# Interface edits in a nanobody against a Succinivibrionaceae thioredoxin family protein

The starting design is a 117-residue nanobody (VHH) modelled against a thioredoxin family protein from Succinivibrionaceae. All structures and binding changes described here are computed predictions, not laboratory measurements.

Target: MSLAINSAADFEREVLGATGQVFAFFTAKWCPYCRIQVPRIEELASKLNFTLDMVDVDAAAGVDDRYDVQTIPSLLVFKEGKLCAREMVAYMQPHELEQWVQAQL

Starting design: EVQLVESGGGLVQPGGSLRLSCAASGGALSSFFVGWFRQAPGKEREFVAAIDASRGVTAYADSVKGRFTISADNSKNTAYLQMNSLKPEDTAVYYCAKAQYKRITDWGQGTLVTVSS

Numbering is sequential along each chain and follows no antibody scheme. Binder F33 (CDR1), F37 and F47 (framework), and A99 and I104 (CDR3) surround target W30, a loop tryptophan. CDR2 lies against the helix bearing target P32, Y33 and R35, while binder K102 and R103 in CDR3 pair with target D64 and D65. Each candidate is made from the best design so far and compared with it. Edited positions always belong to the binder.

## R55→I, A99→L and K102→N

R55 in CDR2 rests on target Y91, and A99 on target W30. K102 forms salt bridges with target D64 and D65, hydrogen-bonds to the V69 backbone and lies along Q70 and I72.

The combination is computed to be strongly unfavorable. N102 hydrogen-bonds to target D64 and V69 but forms no salt bridge, and I55 shifts to target Y33. L99 still meets target W30 while binder F33 loses it, so the larger leucine may crowd the tryptophan's surroundings.

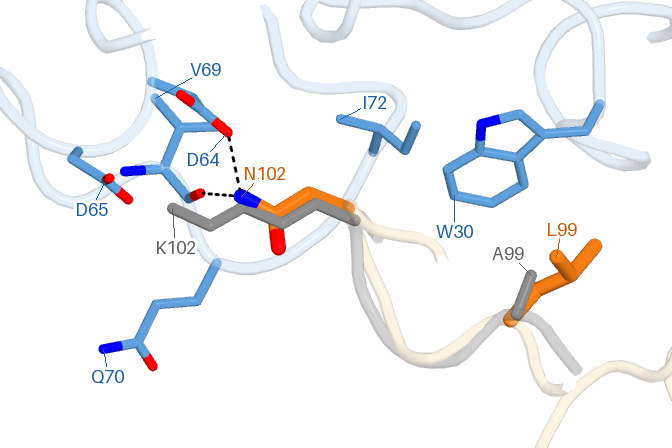
K102→N and A99→L near target W30, D64, D65 and V69, with old side chains in gray, new ones in orange and target residues in blue. Here and below, any dashes link polar atoms that lie close in one sampled model; the text follows the consensus of the predictions, so the two can differ.

## R55→Y, A59→S and R103→Y

R55 contacts target Y91, A59 in CDR2 sits against target P32 and R35, and R103 pairs with target D64 and D65.

This candidate is computed to be highly unfavorable. S59 keeps the alanine's contacts, but Y55 only grazes target Y33, and Y103 only grazes W30 and D65. Losing the positive charge beside the aspartates is a plausible cause, although it is not tested alone.

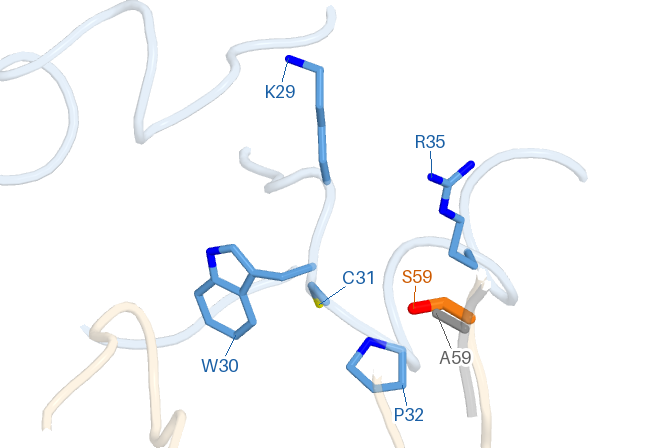
A59→S beside target W30, P32 and R35.

## K102→T and I104→V

K102 reaches both target aspartates, D64 and D65, and the loop from V69 to I72. I104 leans on target W30.

The pair is computed to be favorable and is carried forward. T102 hydrogen-bonds to target D64 and fits against V69, Q70 and T71, while V104 stays on W30. Binder A50 now reaches target W30, the backbone hydrogen bond to target R35 passes from binder Y60 to T58, and binder A59 leaves target P32. The shorter side chains may let the nanobody settle differently, compensating for the lost salt bridges.

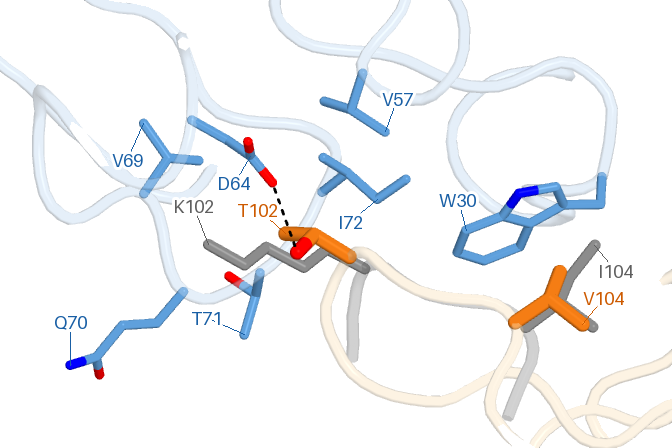
K102→T and I104→V with target W30, D64, V69, Q70 and T71.

## A59→V

In the best design so far, A59 rests only on target R35.

This single edit is computed to be favorable and is kept. V59 contacts target W30, C31 and P32 as well as R35. Its two extra methyl groups probably fill space along this largely nonpolar stretch that alanine leaves empty.

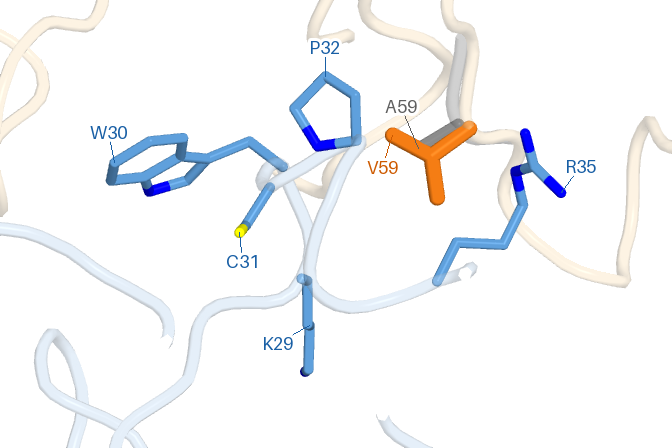
A59→V next to target W30, C31, P32 and R35.

## A50→I, V57→R and Y101→H

In CDR2, A50 touches target W30, and V57 covers target P32, Y33 and I36. Y101 in CDR3 lightly brushes target W30 and Q70 to I72.

Together the edits are computed to be strongly unfavorable. I50 adds target P32, R57 keeps the valine's partners, and H101 hydrogen-bonds to the target Q70 backbone. However, binder V59 loses target W30 and C31, suggesting that added bulk in CDR2 displaces a well-fitted neighbor.

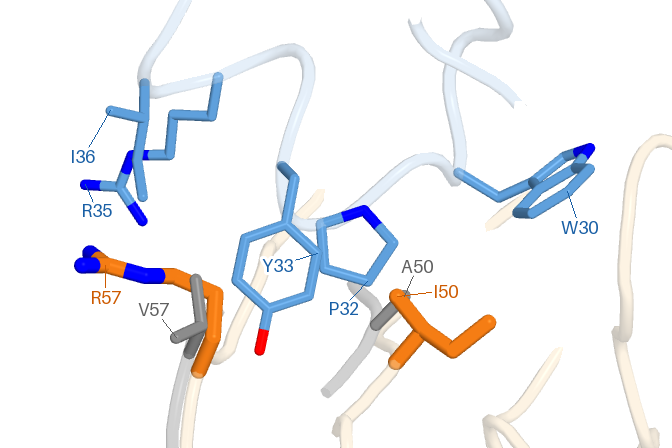
V57→R and A50→I with target W30, P32, Y33 and I36.

## F33→Y, D52→N and Y101→M

F33 spans target W30, P32 and Y33. D52 in CDR2 lies against that tyrosine and hydrogen-bonds to it, while Y101 makes only glancing contacts.

The result is computed to be markedly unfavorable. M101 settles on target Q70, but the new binder Y33 misses target Y33, N52 makes no hydrogen bond to it, and binder V59 loses target C31. A weaker hold on the tyrosine may be responsible, since an amide generally accepts hydrogen bonds less strongly than a carboxylate.

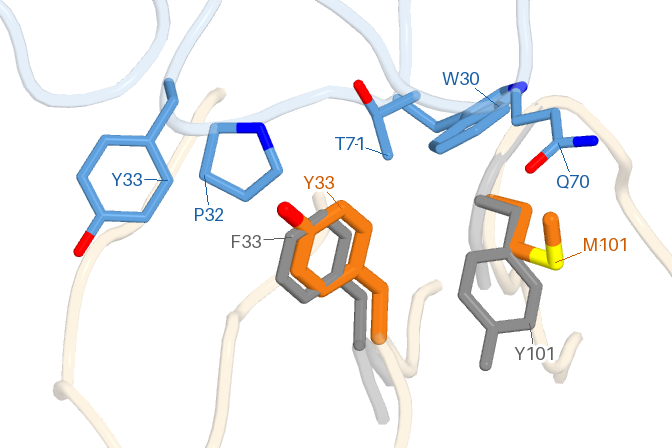
F33→Y and Y101→M with target W30, P32, Y33 and Q70.

## A50→V, I51→F and T102→S

A50 contacts target W30, and its CDR2 neighbor I51 just reaches target P32. T102 hydrogen-bonds to target D64 and lies against V69 to T71.

This set is computed to be strongly unfavorable. V50 adds target P32, and F51 finds no stable partner. S102 keeps the D64 bond and gains a backbone bond to target Q70, but loses the threonine's packing. Binder V59 again leaves target W30 and C31, as it does alongside I50, hinting that position 50 has little spare room. Binder T58 also loses its bond to target R35, and binder K65 approaches that like charge.

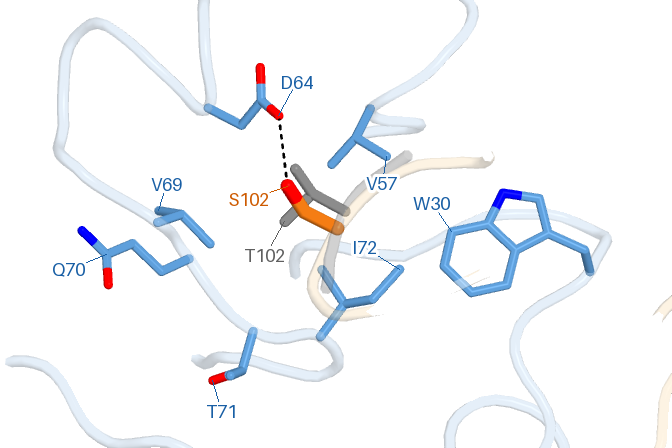
T102→S with target D64, V69, Q70 and T71.

## F33→A, V59→A and Y101→G

F33 and V59 together cover target W30 to Y33, with V59 also on R35. Y101 skims target W30 and Q70 to I72.

Trimming all three is computed to be highly unfavorable. A33 makes no lasting contact, A59 makes only faint ones, and G101 remains peripheral. Binder A50 loses target W30, binder T58 loses its bond to target R35, and binder K65 nears that arginine. The likely cost is lost nonpolar surface at the center of the interface.

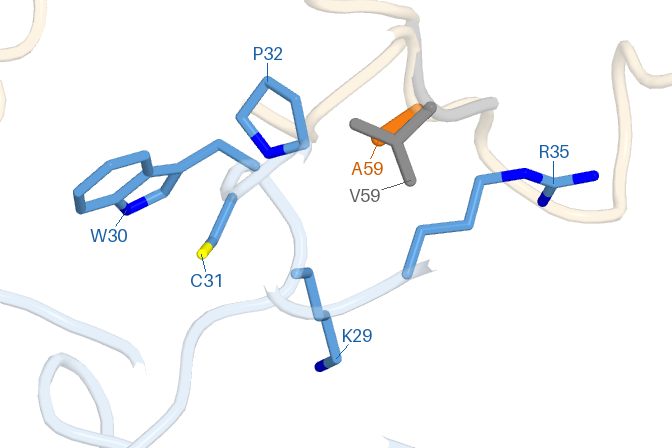
V59→A beside target W30, C31, P32 and R35.

## R55→K, R103→G and V104→F

R55 lies on target Y91, R103 pairs with target D64 and D65, and V104 touches target W30.

The candidate is computed to be strongly unfavorable. No reliable binding arrangement emerges, so its contacts cannot be read. On general grounds, glycine removes a complementary charge and phenylalanine may be too large beside the tryptophan.

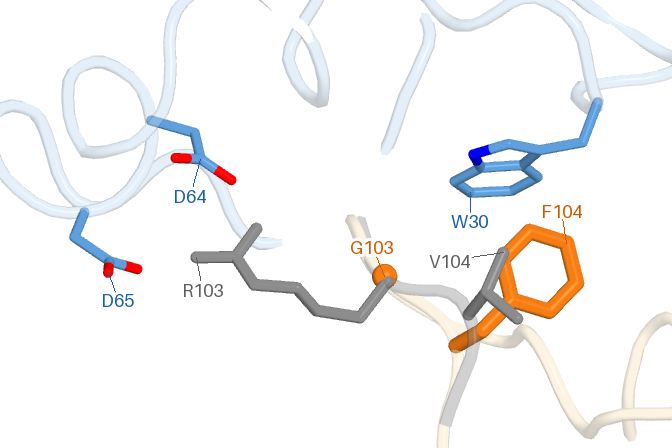
R103→G and V104→F with target W30, D64 and D65.

## A99→S, R103→K and V104→I

A99 and V104 both contact target W30, and R103 bridges to target D64 and D65.

These conservative edits are computed to be unfavorable. All three new residues keep the same partners, and binder Y101 gains packing on target Q70, so the contacts do not explain the decline. A serine hydroxyl may suit the tryptophan less well than alanine's methyl group.

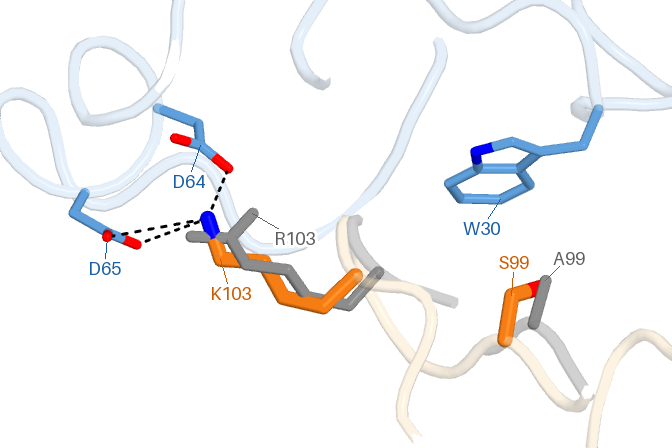
R103→K and A99→S with target W30, D64 and D65.

## Y101→D and T102→N

Y101 sits loosely by target W30 and Q70 to I72. T102 combines a hydrogen bond to target D64 with packing on V69 to T71.

The pair is computed to be unfavorable. N102 hydrogen-bonds to target D64 and the V69 backbone but, like serine, lacks the threonine's packing, which may matter more than an added bond. D101 makes little contact and brings negative charge toward an acidic region.

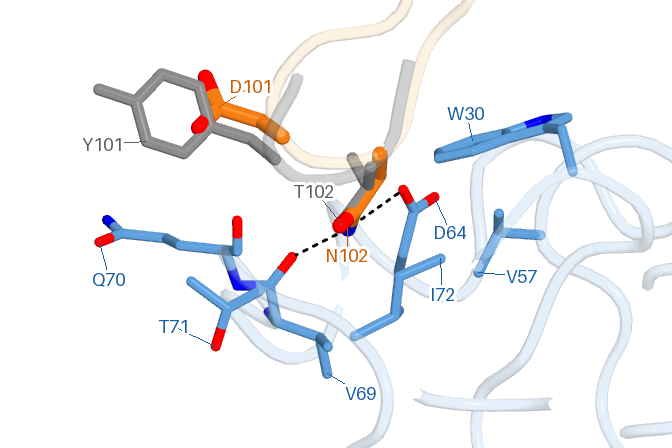
T102→N and Y101→D with target D64, V69, Q70 and T71.

## F33→D and V59→A

F33 lies across target W30, P32 and Y33, and V59 across target W30, C31, P32 and R35.

The change is computed to be strongly unfavorable. D33 retains only target P32, and A59 only R35. Binder D52 gains contact with target P32 but loses its hydrogen bond to Y33. A carboxylate is probably a poor substitute for a ring here, and V59→A reverses an edit already predicted to help.

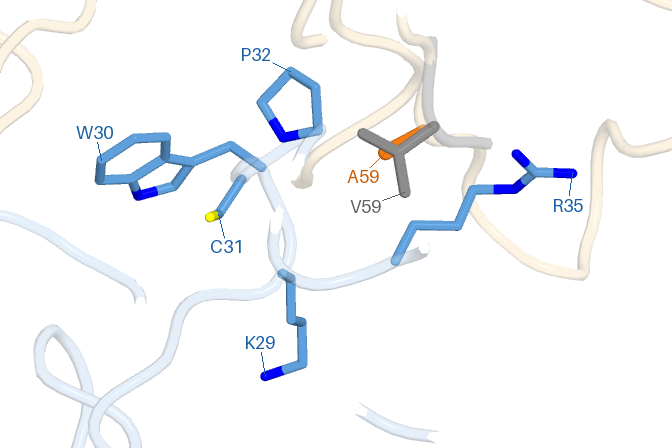
V59→A with target W30, C31, P32 and R35.

## R55→K, Y101→G and R103→K

R55 rests on target Y91, Y101 grazes target W30 and Q70 to I72, and R103 pairs with target D64 and D65.

This combination is computed to be favorable and becomes the best design so far. K103 preserves the salt bridges, K55 only brushes target Y33 and Y91, and G101 stays marginal. Binder T102 now packs against target D64 too, so CDR3 may seat more closely. Each edit also appears in an earlier unfavorable candidate, and none can be credited alone.

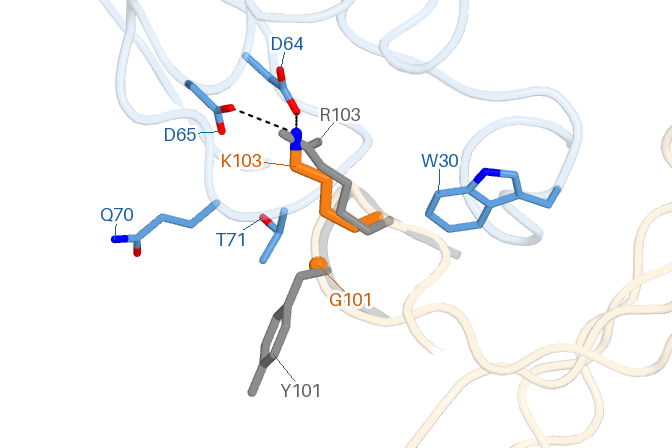
R103→K and Y101→G with target D64, D65, Q70 and T71.

## F33→D and V59→A with K55, G101 and K103

On the updated background, F33 still covers target W30, P32 and Y33, and V59 still covers target W30 to P32 and R35.

The pair is again computed to be strongly unfavorable. D33 holds only target P32, A59 makes weak contacts, and binder D52 loses its bond to target Y33. Binder K55 gains target Y33 and binder V57 gains target I36, but these apparently cannot replace the central packing.

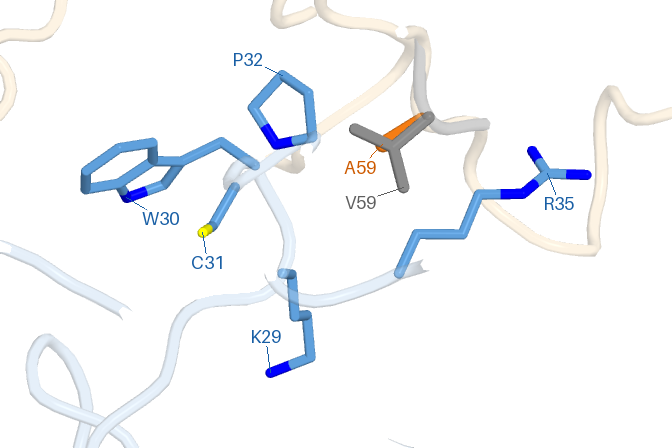
V59→A near target K29, C31, P32 and R35.

## D52→Y, V57→Q and G101→F

D52 hydrogen-bonds to target Y33, V57 rests on target P32 and Y33, and G101 lies lightly by target W30 and Q70 to I72.

The edits are computed to be highly unfavorable. The complex has no dependable predicted geometry, leaving the cause open. Replacing the tyrosine's hydrogen-bond partner with a bulky ring, and a nearby nonpolar contact with an amide, could disrupt CDR2's fit.

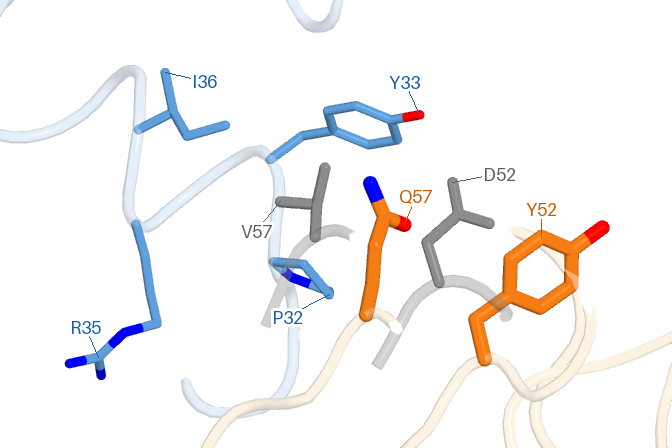
V57→Q and D52→Y with target P32, Y33 and I36.

## F33→Y, G101→N and V104→I

F33 contacts target W30, P32 and Y33, G101 is only loosely engaged, and V104 touches target W30.

This candidate is computed to be essentially neutral, and the best design so far stands. All three positions keep their partners. Tyrosine at 33 and isoleucine at 104 thus appear tolerable, suggesting that the earlier declines involving them owe more to the accompanying edits.

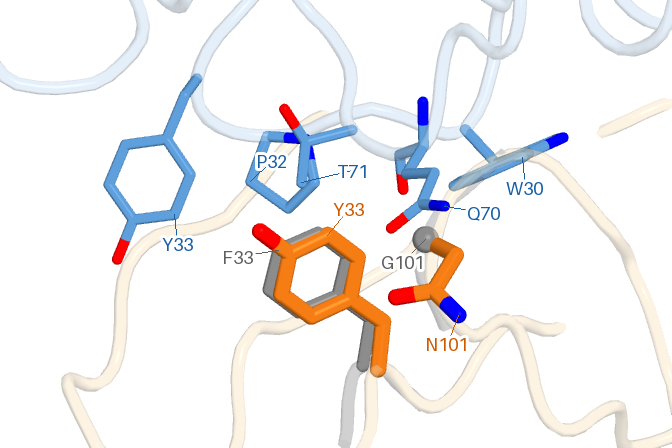
F33→Y and G101→N with target W30, P32, Y33 and Q70.

## The best design and what the predictions favor

The best design overall carries R55→K, A59→V, Y101→G, K102→T, R103→K and I104→V. It is computed to be far more favorable than the start, with a confidently predicted interface.

Final design: EVQLVESGGGLVQPGGSLRLSCAASGGALSSFFVGWFRQAPGKEREFVAAIDASKGVTVYADSVKGRFTISADNSKNTAYLQMNSLKPEDTAVYYCAKAQGTKVTDWGQGTLVTVSS

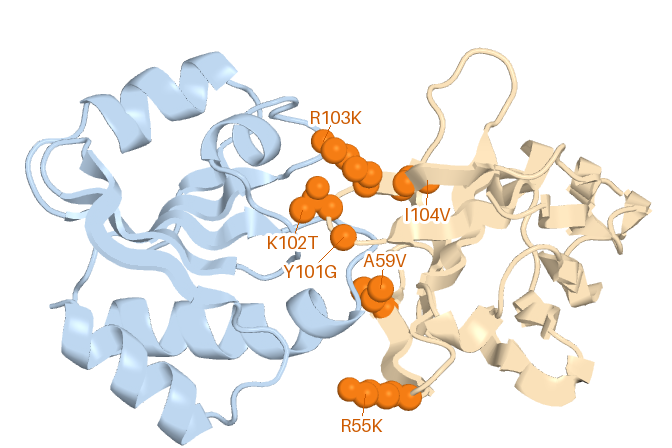
The final complex, with the target in pale blue, the binder in pale orange and side chains that differ from the start as orange spheres.

The predictions favor a close nonpolar enclosure of target W30, built from binder F33, F37, F47, A50, V59, A99 and V104. Position 33 suits an aromatic ring, and valine over alanine at 59 is the one gain isolated by a single edit. Along the adjoining target helix, the favored design places binder D52 and V57 on Y33 and the binder T58 backbone on R35.

At target D64 and D65, the predictions favor lysine or arginine at binder position 103, beside a threonine at 102 that both hydrogen-bonds and packs. Binder positions 55 and 101 are peripheral in the best design and appear not to need close contacts.

The changes to avoid, with the caveat that they are seen only in combinations, are enlarging binder A50 or A99, putting a small or acidic residue at 33, replacing D52 or V57, and removing the positive charge at 103.